Scientist: The target is a DsrE family protein from Alphaproteobacteria, possibly one domain of it: MHESPSQPLLTIVTSKDPQTQLMALILTNAAMQKGAKPRILLCSAAGDLALKAPPASATAPLAPKGMSPQKLLQNLMANGVAVEVCAIYLPNRSLDKAALLDGIGVAMPDAVAEYILLENQKFLNF

The starting nanobody, numbered sequentially along its chain, is: QVQLQESGGGLVQAGGSLRLSCAASGSVSSGDMMGWYRQAPGKQREFVAISLLGLGLYAGSVKGRFTISRDNAKNTVYLQMNSLEPEDTAVYYCNVLSSDDQYWGQGTQVTVSA

The predicted pose of the binder on its target:
């Protein structure tokens, strides 16, 4: 039998603003605690959160708990959340996969399209 | 495991053309990115062009002069390089990027004389 499927959630983050980035990740974590199965897609400026050498905004702690966007991202990864950068992020930065934190993949558009088309797919966009 | 074999480099005068080829052996999906980076002496490797699902994406410095194309049946990507300039002199590396893995060729030298 059969358990009800988990609730897939695709969190898309594009903003360069660290408060916006952090809030997207806080909400993703909260949704996971309520039974969602999230994936995180980092596009455009938000792809910088995935870098081994990130901008200072990615690691600077924010009030009230002193969490940074990249630290929370890594905590989510440690809890099994899949994290990928958008396919065109690396070429547009003249970077390759070696610049990304270990465990972060590259989201190929045809694979992402499969998730987009899931009948019960939910989205969180920042 | 994917292995990449580049060909088509050489010496050409400014204004000339070259066509690079890169054949991949092993499993490469039509949804993976295939393309080209280049590295001039003393500089960092930089993006040139990539093919993704039939779309060509280009660095600004080569747009309009270079054309990428891909034959998925042969797992081969081509770079047609027209109107070459001395600044295009570099080792050109084929690159394949899948969701979890990245592969590089050994590179082919392109030299553009004034």
């Amino acid at each position: 039998m059969h358990e009800s499927p988990s609730q897939p959630l695709l969190t898309i983050v594009t903003s360069k603003d660290p408060q916006t980035q952090l809030m997207a990740l806080i909400l993703t974590n909260a949704a996971m605690q309520k039974g969602a199965k999230p994936r995180i897609l980092l596009c455009s400026a938000a792809g910088d959160l995935a870098l081994k050498a990130p901008p200072a905004s990615a690691t600077a702690p924010l009030a009230p708990k002193g969490m940074s966007p990249q630290k929370l991202l890594q905590n989510l990864m440690a809890n099994g959340v899949a994290v990928e950068v958008c396919a065109i992020y690396l070429p547009n930065r003249s970077l390759d996969k070696a610049a990304l934190l270990d465990g972060i993949g590259v989201a190929m558009p045809d694979a992402v399209a499969e998730y987009i088309l899931l009948e019960n797919q939910k989205f969180l966009n920042f | 495991q994917v292995q990449l074999q580049e060909s088509g480099g050489g010496l050409v005068q400014a204004g000339g053309s070259l066509r690079l080829s890169c054949a991949a052996s092993g499993s490469v999906s039509s949804g993976d990115m295939m393309g080209w980076y280049r590295q001039a002496p003393g500089k960092q490797r930089e993006f040139v062009a990539i093919s993704l699902l039939g779309l060509g994406l280009y660095a600004g410095s080569v747009k309009g002069r270079f054309t990428i194309s891909r034959d998925n049946a042969k797992n081969t990507v081509y770079l047609q390089m027209n109107s070459l300039e001395p600044e295009d002199t570099a080792v050109y590396y084929c690159n394949v990027l899948s969701s979890d893995d990245q592969y590089w060729g050994q590179g082919t030298q392109v030299t553009v004389s004034a």

Colleague: All structures and binding outcomes here are computed predictions, not laboratory measurements.

Scientist: Is the candidate with Leu52→Ser, in the nanobody's CDR2, a weaker or stronger partner for the target?

Colleague: Much weaker, the prediction says. Leu52 rests against the target's Pro109, and with serine there is no reliable docked arrangement. A small polar side chain is probably a poor substitute for leucine against that nonpolar ring. The starting design remains the parent sequence.

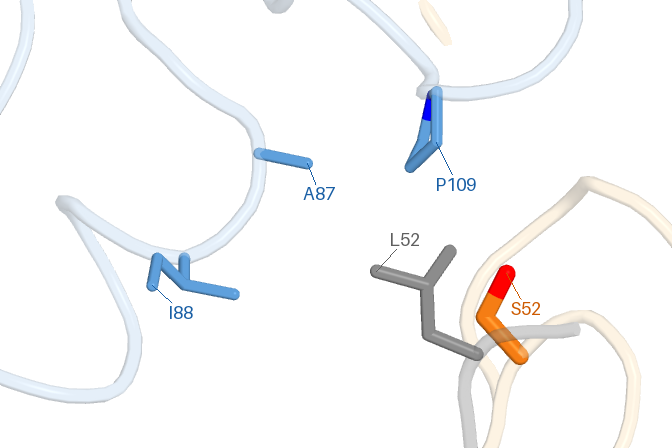
Leu52→Ser near the target's Ala87, Ile88 and Pro109, with the old side chain gray, the new one orange and target residues blue. Throughout, dashed lines are the polar contacts of just the one model drawn; the text goes by what most predictions agree on, which may be fewer bonds.

Scientist: Does the Asp32→Gly candidate, changed in CDR1, bind less well than the parent sequence?

Colleague: No, it is predicted to bind about as well. Either residue only grazes the target's Met108, so the aspartate seems to contribute little. Asp32 stays.

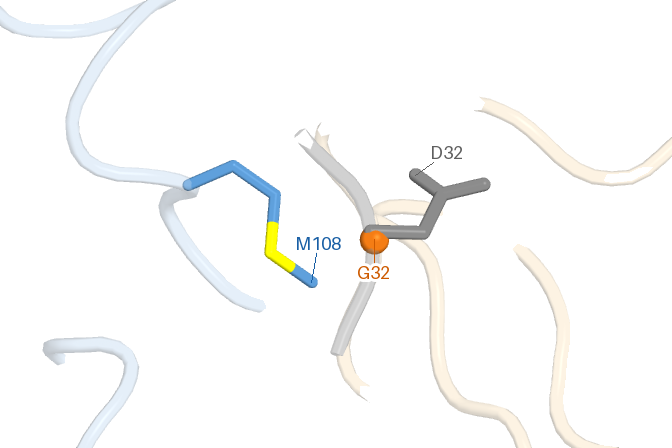
Asp32→Gly beside the target's Met108.

Scientist: Is Ser99→Arg, in CDR3, expected to keep, gain or lose binding?

Colleague: It is expected to gain. Ser99 makes a backbone-to-backbone hydrogen bond with Val106 on a target strand. Arginine preserves it, lies against the target's Glu84 and Gly105, and forms a salt bridge with Glu84. Those additions apparently outweigh the like charge of the target's nearby Arg39. This candidate becomes the parent sequence.

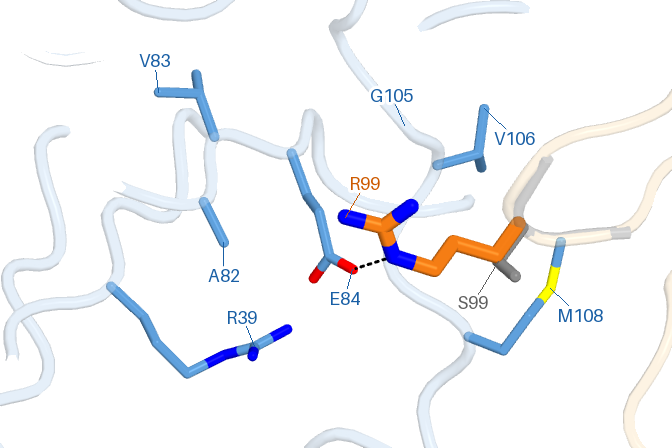
Ser99→Arg with the target's Arg39, Glu84, Gly105 and Val106.

Scientist: Is Leu97→Phe, also in CDR3, likely to strengthen binding?

Colleague: No, the model suggests it weakens it. The nanobody's Leu97 sits against the target's Lys97 and Val106. Phenylalanine still touches the lysine but trades Val106 for Leu90. The larger, flat ring may fit poorly beside that strand, so we keep leucine.

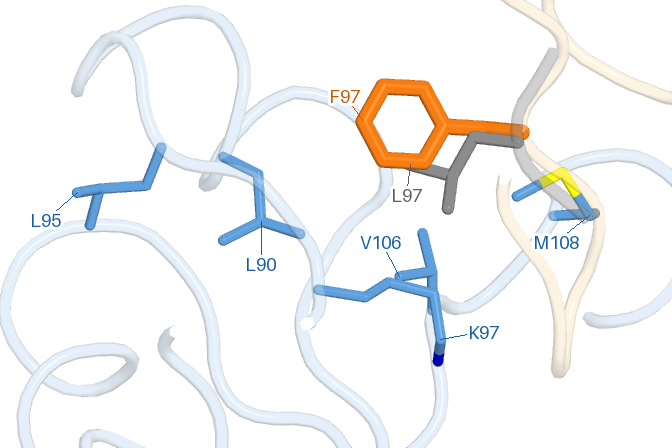
Leu97→Phe among the target's Leu90, Lys97 and Val106.

Scientist: What happens to binding with Leu53→Arg in CDR2 together with Arg99→Phe?

Colleague: Predicted binding falls sharply, and no dependable pose emerges. In the parent sequence, Leu53 leans on the target's Pro109 and Asp110, while Arg99 pairs with Glu84. Phenylalanine cannot form that salt bridge, and arginine puts a charge where leucine covers a proline. Either or both could be responsible, and neither is kept.

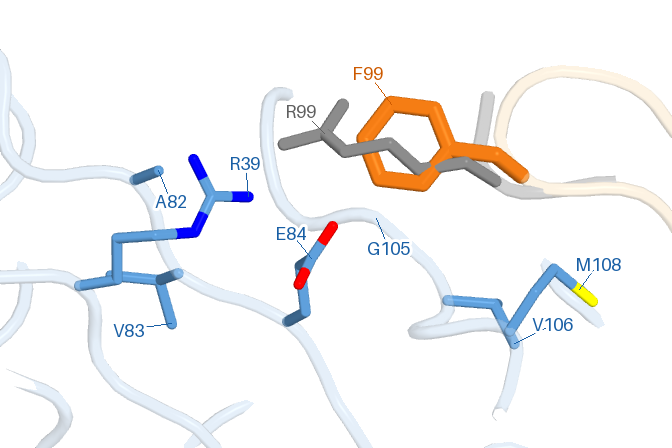
Arg99→Phe near the target's Arg39, Glu84 and Val106.

Scientist: Would a candidate with Gly31→Lys in CDR1 and Leu57→Gly in CDR2 outcompete the parent sequence?

Colleague: Plausibly not; they look evenly matched in the prediction. Lys31 settles against the target's Asp110, which glycine only brushes, while Gly57 gives up leucine's faint contact with the target's Ile88. The nanobody's Met33 shifts from Ala87 and Met108 to Pro91, and its Tyr37 loses a hydrogen bond to the backbone of Leu95. Gains and losses may cancel. The parent sequence stands.

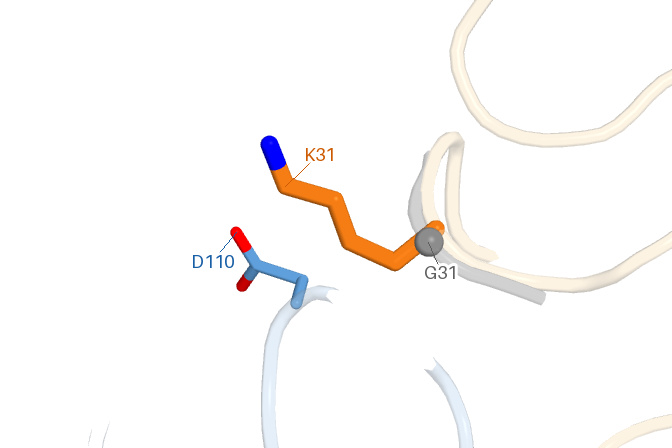
Gly31→Lys beside the target's Asp110.

Scientist: Does Met33→Phe, in CDR1, make a weaker or stronger partner?

Colleague: A weaker one, by prediction. Both side chains contact the target's Ala87 and Met108, so the contacts alone don't explain the drop. Flexible methionine may follow this surface better than a rigid ring does. Met33 stays.

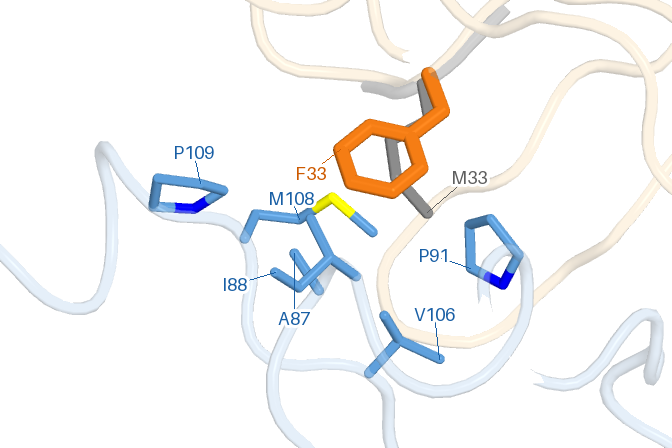
Met33→Phe with the target's Ala87, Pro91 and Met108.

Scientist: Does the candidate with Gln102→Tyr, in CDR3, bind less well than the parent sequence?

Colleague: Yes, far less well in the model. Gln102 lies along the target's Asp96 and Lys97 and hydrogen-bonds to that lysine's backbone. Tyrosine touches both residues but loses the bond, and the nanobody's Leu97 loses contact with the lysine too. The bulky ring probably cannot position a polar group as glutamine does. We keep Gln102.

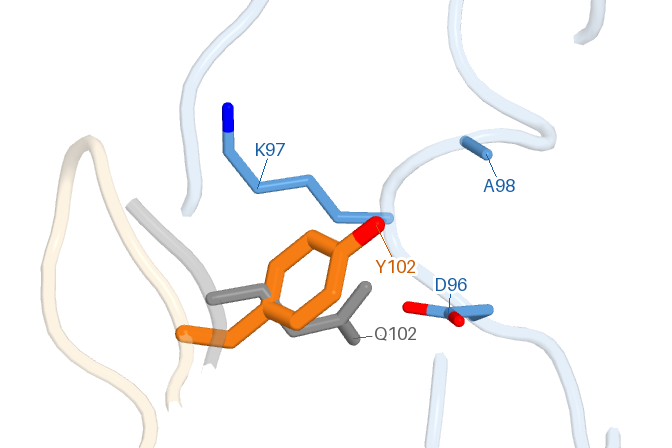
Gln102→Tyr near the target's Asp96, Lys97 and Ala98.

Scientist: Should we expect Leu97→Val to keep, gain or lose binding?

Colleague: A gain is predicted. Valine holds on to the target's Val106 and contacts Met108 in place of Lys97. The nanobody's Asp100 also gains a hydrogen bond to that lysine through its backbone. A compact, branched side chain may let CDR3 sit more snugly. This is the new parent sequence.

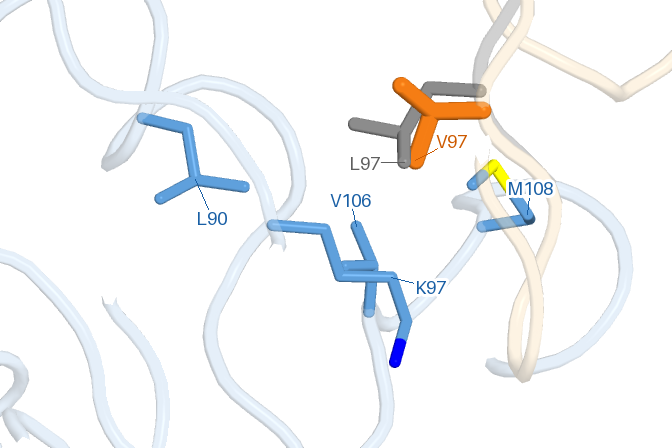
Leu97→Val among the target's Lys97, Val106 and Met108.

Scientist: Is Gln102→Glu likely to strengthen binding?

Colleague: No, it is predicted to weaken it. In this parent sequence, Gln102 hydrogen-bonds to both the target's Asp96 and the backbone of its Lys97. Glutamate keeps the backbone bond but loses the other, placing a negative charge beside Asp96. The nanobody's Tyr37 also shifts its packing from Leu95 to Ser94. Repulsion is a plausible cause, since the shape hardly changes. Glutamine stays.

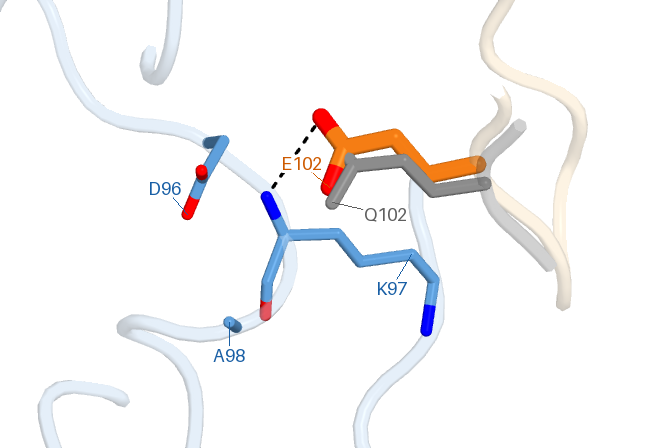
Gln102→Glu near the target's Asp96, Lys97 and Ala98.

Scientist: What happens to binding with Asp101→Glu, in CDR3?

Colleague: It stays put, as computed. Both acids only skim the target's Lys97, so the extra length brings no new interaction. The parent sequence keeps Asp101.

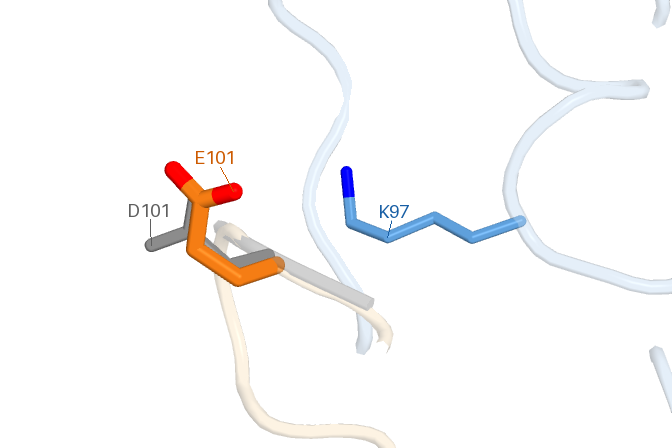
Asp101→Glu beside the target's Lys97.

Scientist: Would a candidate combining Asp32→Tyr and Val97→Ile outcompete the parent sequence?

Colleague: Yes, the prediction suggests it would. Tyr32, like the aspartate, hardly reaches the target's Met108. Ile97 stays against Val106 but lets go of Met108, and the nanobody's framework Tyr37 gains contact with the target's Asp96. Isoleucine retains valine's branching with a little more nonpolar surface, but the contacts offer no clear explanation, and neither replacement can be credited alone. Both enter the parent sequence.

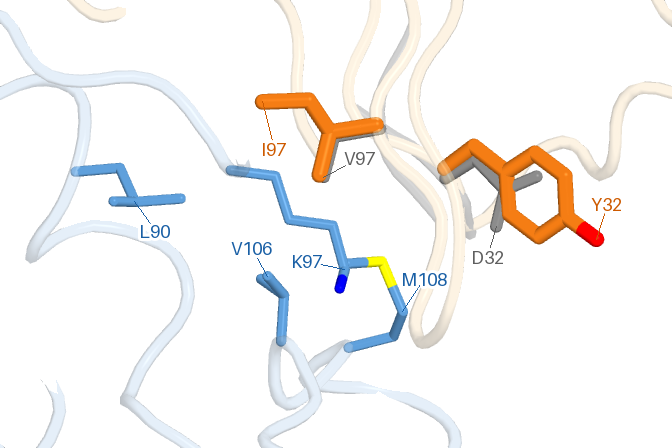
Val97→Ile and Asp32→Tyr with the target's Leu90, Lys97, Val106 and Met108.

Scientist: On this new background, does Asp101→Glu make a weaker or stronger partner?

Colleague: Apparently neither, according to the model. Contact with the target's Lys97 is again marginal for both residues, which suggests this position lies at the rim of the interface. Aspartate stays.

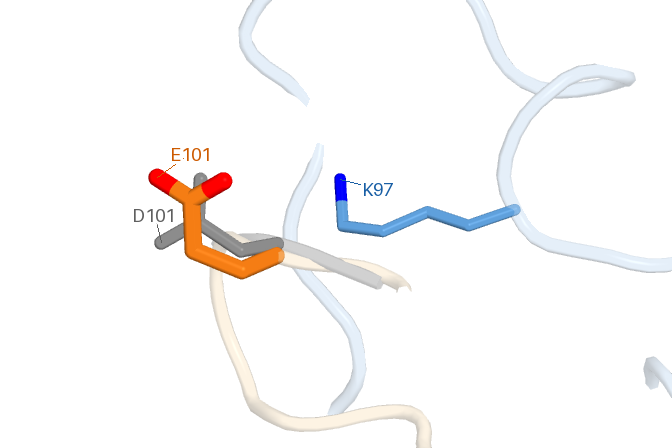
Asp101→Glu near the target's Lys97.

Scientist: Does a candidate with Met33→Ile and Arg99→Ser bind less well than the parent sequence?

Colleague: Yes, its predicted binding is far weaker. Ile33 keeps methionine's contact with the target's Ala87 and adds Met108. Ser99 retains the backbone bond to Val106 but loses the packing and salt bridge with Glu84. That loss probably contributes, given the earlier comparison of serine and arginine alone, though isoleucine may cost something too. Neither is carried forward.

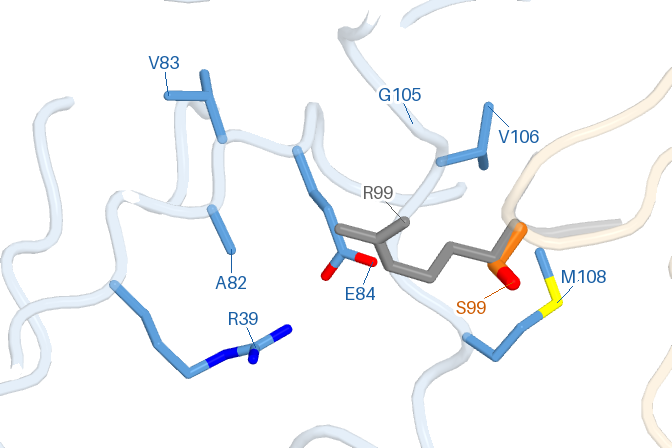
Arg99→Ser near the target's Arg39, Glu84 and Val106.

Scientist: Is Ile50→Thr, in CDR2, expected to keep, gain or lose binding?

Colleague: It is expected to gain. Ile50 touches the target's Pro91, whereas threonine makes no lasting contact with the target. However, the nanobody's Met33 now reaches Pro91, and its Tyr32 settles onto Met108. The smaller residue may help indirectly, by leaving room for CDR1. Thr50 joins the parent sequence.

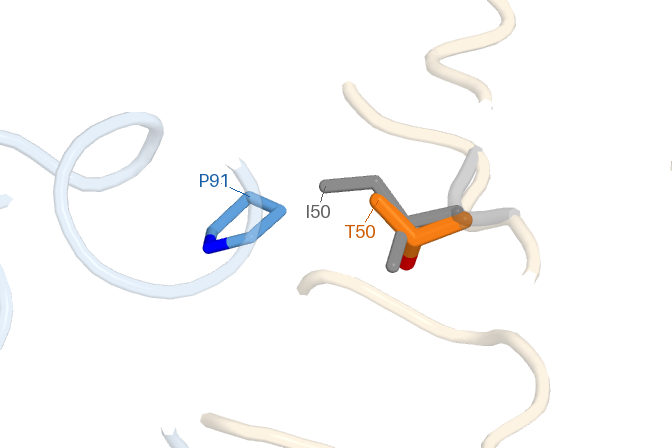
Ile50→Thr beside the target's Pro91.

Scientist: Are Ile97→Tyr and Asp101→Tyr together likely to strengthen binding?

Colleague: No, they are predicted to weaken it greatly. Tyr97 leaves the target's Val106 for Leu90 and Lys97, while Tyr101 remains only loosely near that lysine. Elsewhere, the nanobody's Tyr32, Met33 and Leu53 lose contact with Met108, Pro91 and Asp110, respectively. The shift at position 97 echoes phenylalanine's, so the ring there is suspect, although this pair cannot isolate it. Both are dropped.

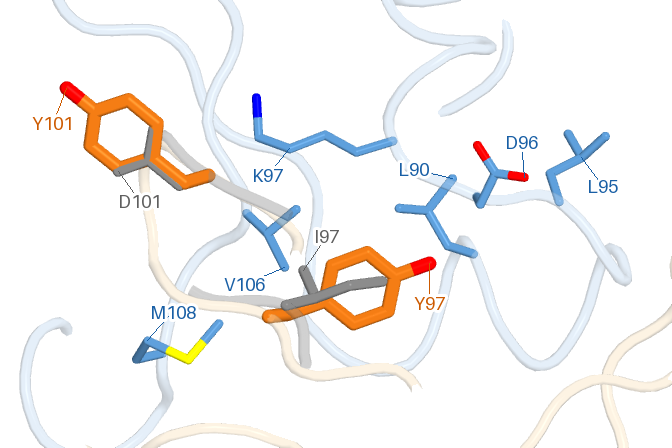
Ile97→Tyr and Asp101→Tyr with the target's Leu90, Lys97 and Val106.

Scientist: What happens to binding with Ser98→Arg, in CDR3?

Colleague: The prediction hardly moves. Like serine, arginine only brushes the target's Lys97, Val106 and Met108. The nanobody's Ile97 picks up Asp96, but its Tyr32 loses Met108 and its Asp100 loses the hydrogen bond to Lys97. The added charge finds no evident partner, and Ser98 stays.

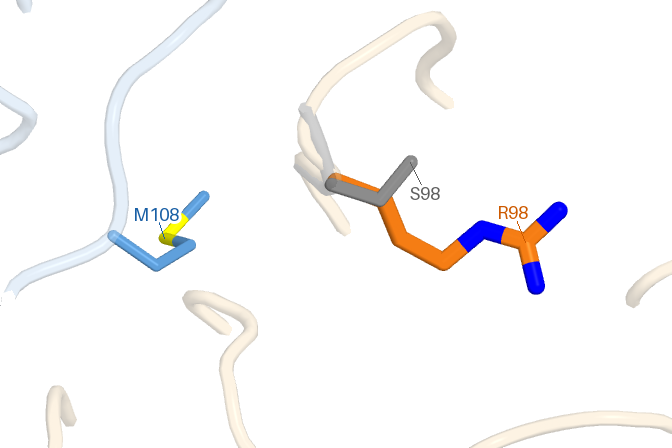
Ser98→Arg beside the target's Met108.

Scientist: Would the Ser98→Gln candidate outcompete the parent sequence?

Colleague: Plausibly not; the model has them about level. Glutamine makes the same glancing contacts as serine, and the nanobody's Tyr32 again slips off the target's Met108. Position 98 seems to tolerate longer polar side chains without profiting from them, so we keep serine.

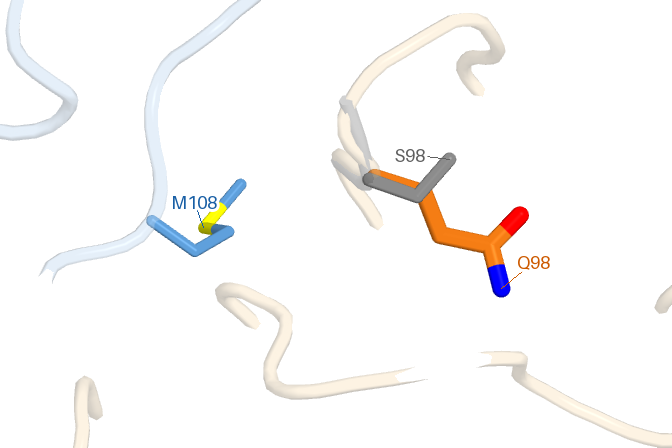
Ser98→Gln beside the target's Met108.

Scientist: Which design comes out best overall?

Colleague: The one carrying Asp32→Tyr, Ile50→Thr, Leu97→Ile and Ser99→Arg relative to the start. It is predicted to bind far better than the starting nanobody, with a confidently modelled interface. Its sequence is: QVQLQESGGGLVQAGGSLRLSCAASGSVSSGYMMGWYRQAPGKQREFVATSLLGLGLYAGSVKGRFTISRDNAKNTVYLQMNSLEPEDTAVYYCNVISRDDQYWGQGTQVTVSA

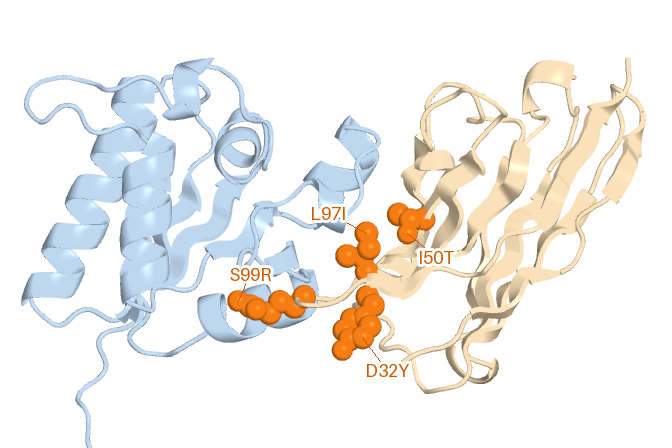
The whole final complex, with the target pale blue, the nanobody pale orange and side chains that differ from the start as orange spheres.

Scientist: What does this target want from a binder?

Colleague: The predictions favor a CDR3 that combines polar anchors with a compact nonpolar contact. That means arginine at 99, pairing with the target's Glu84 while its backbone bonds to Val106. It also means neutral glutamine at 102, hydrogen-bonding to the target's Asp96 and Lys97 backbone, and a branched aliphatic residue at 97, isoleucine or valine, against Val106.

Around these, they favor leucine at 52 against the target's Pro109, flexible methionine at 33 against Ala87 and Pro91, and a small residue such as threonine at 50. The best design also has Leu53 on Pro109 and Asp110, and Tyr32 on Met108, though neither is tested alone. Its framework Tyr37, Phe47 and Trp104 cover the target's loop from Ser94 to Asp96, but no candidate varies them.

The predictions disfavor aromatic rings at 33, 97 and 102, a negative charge at 102, serine at 52, and giving up the salt bridge at 99. Polar replacements at 98 and swapping acids at 101 make little predicted difference.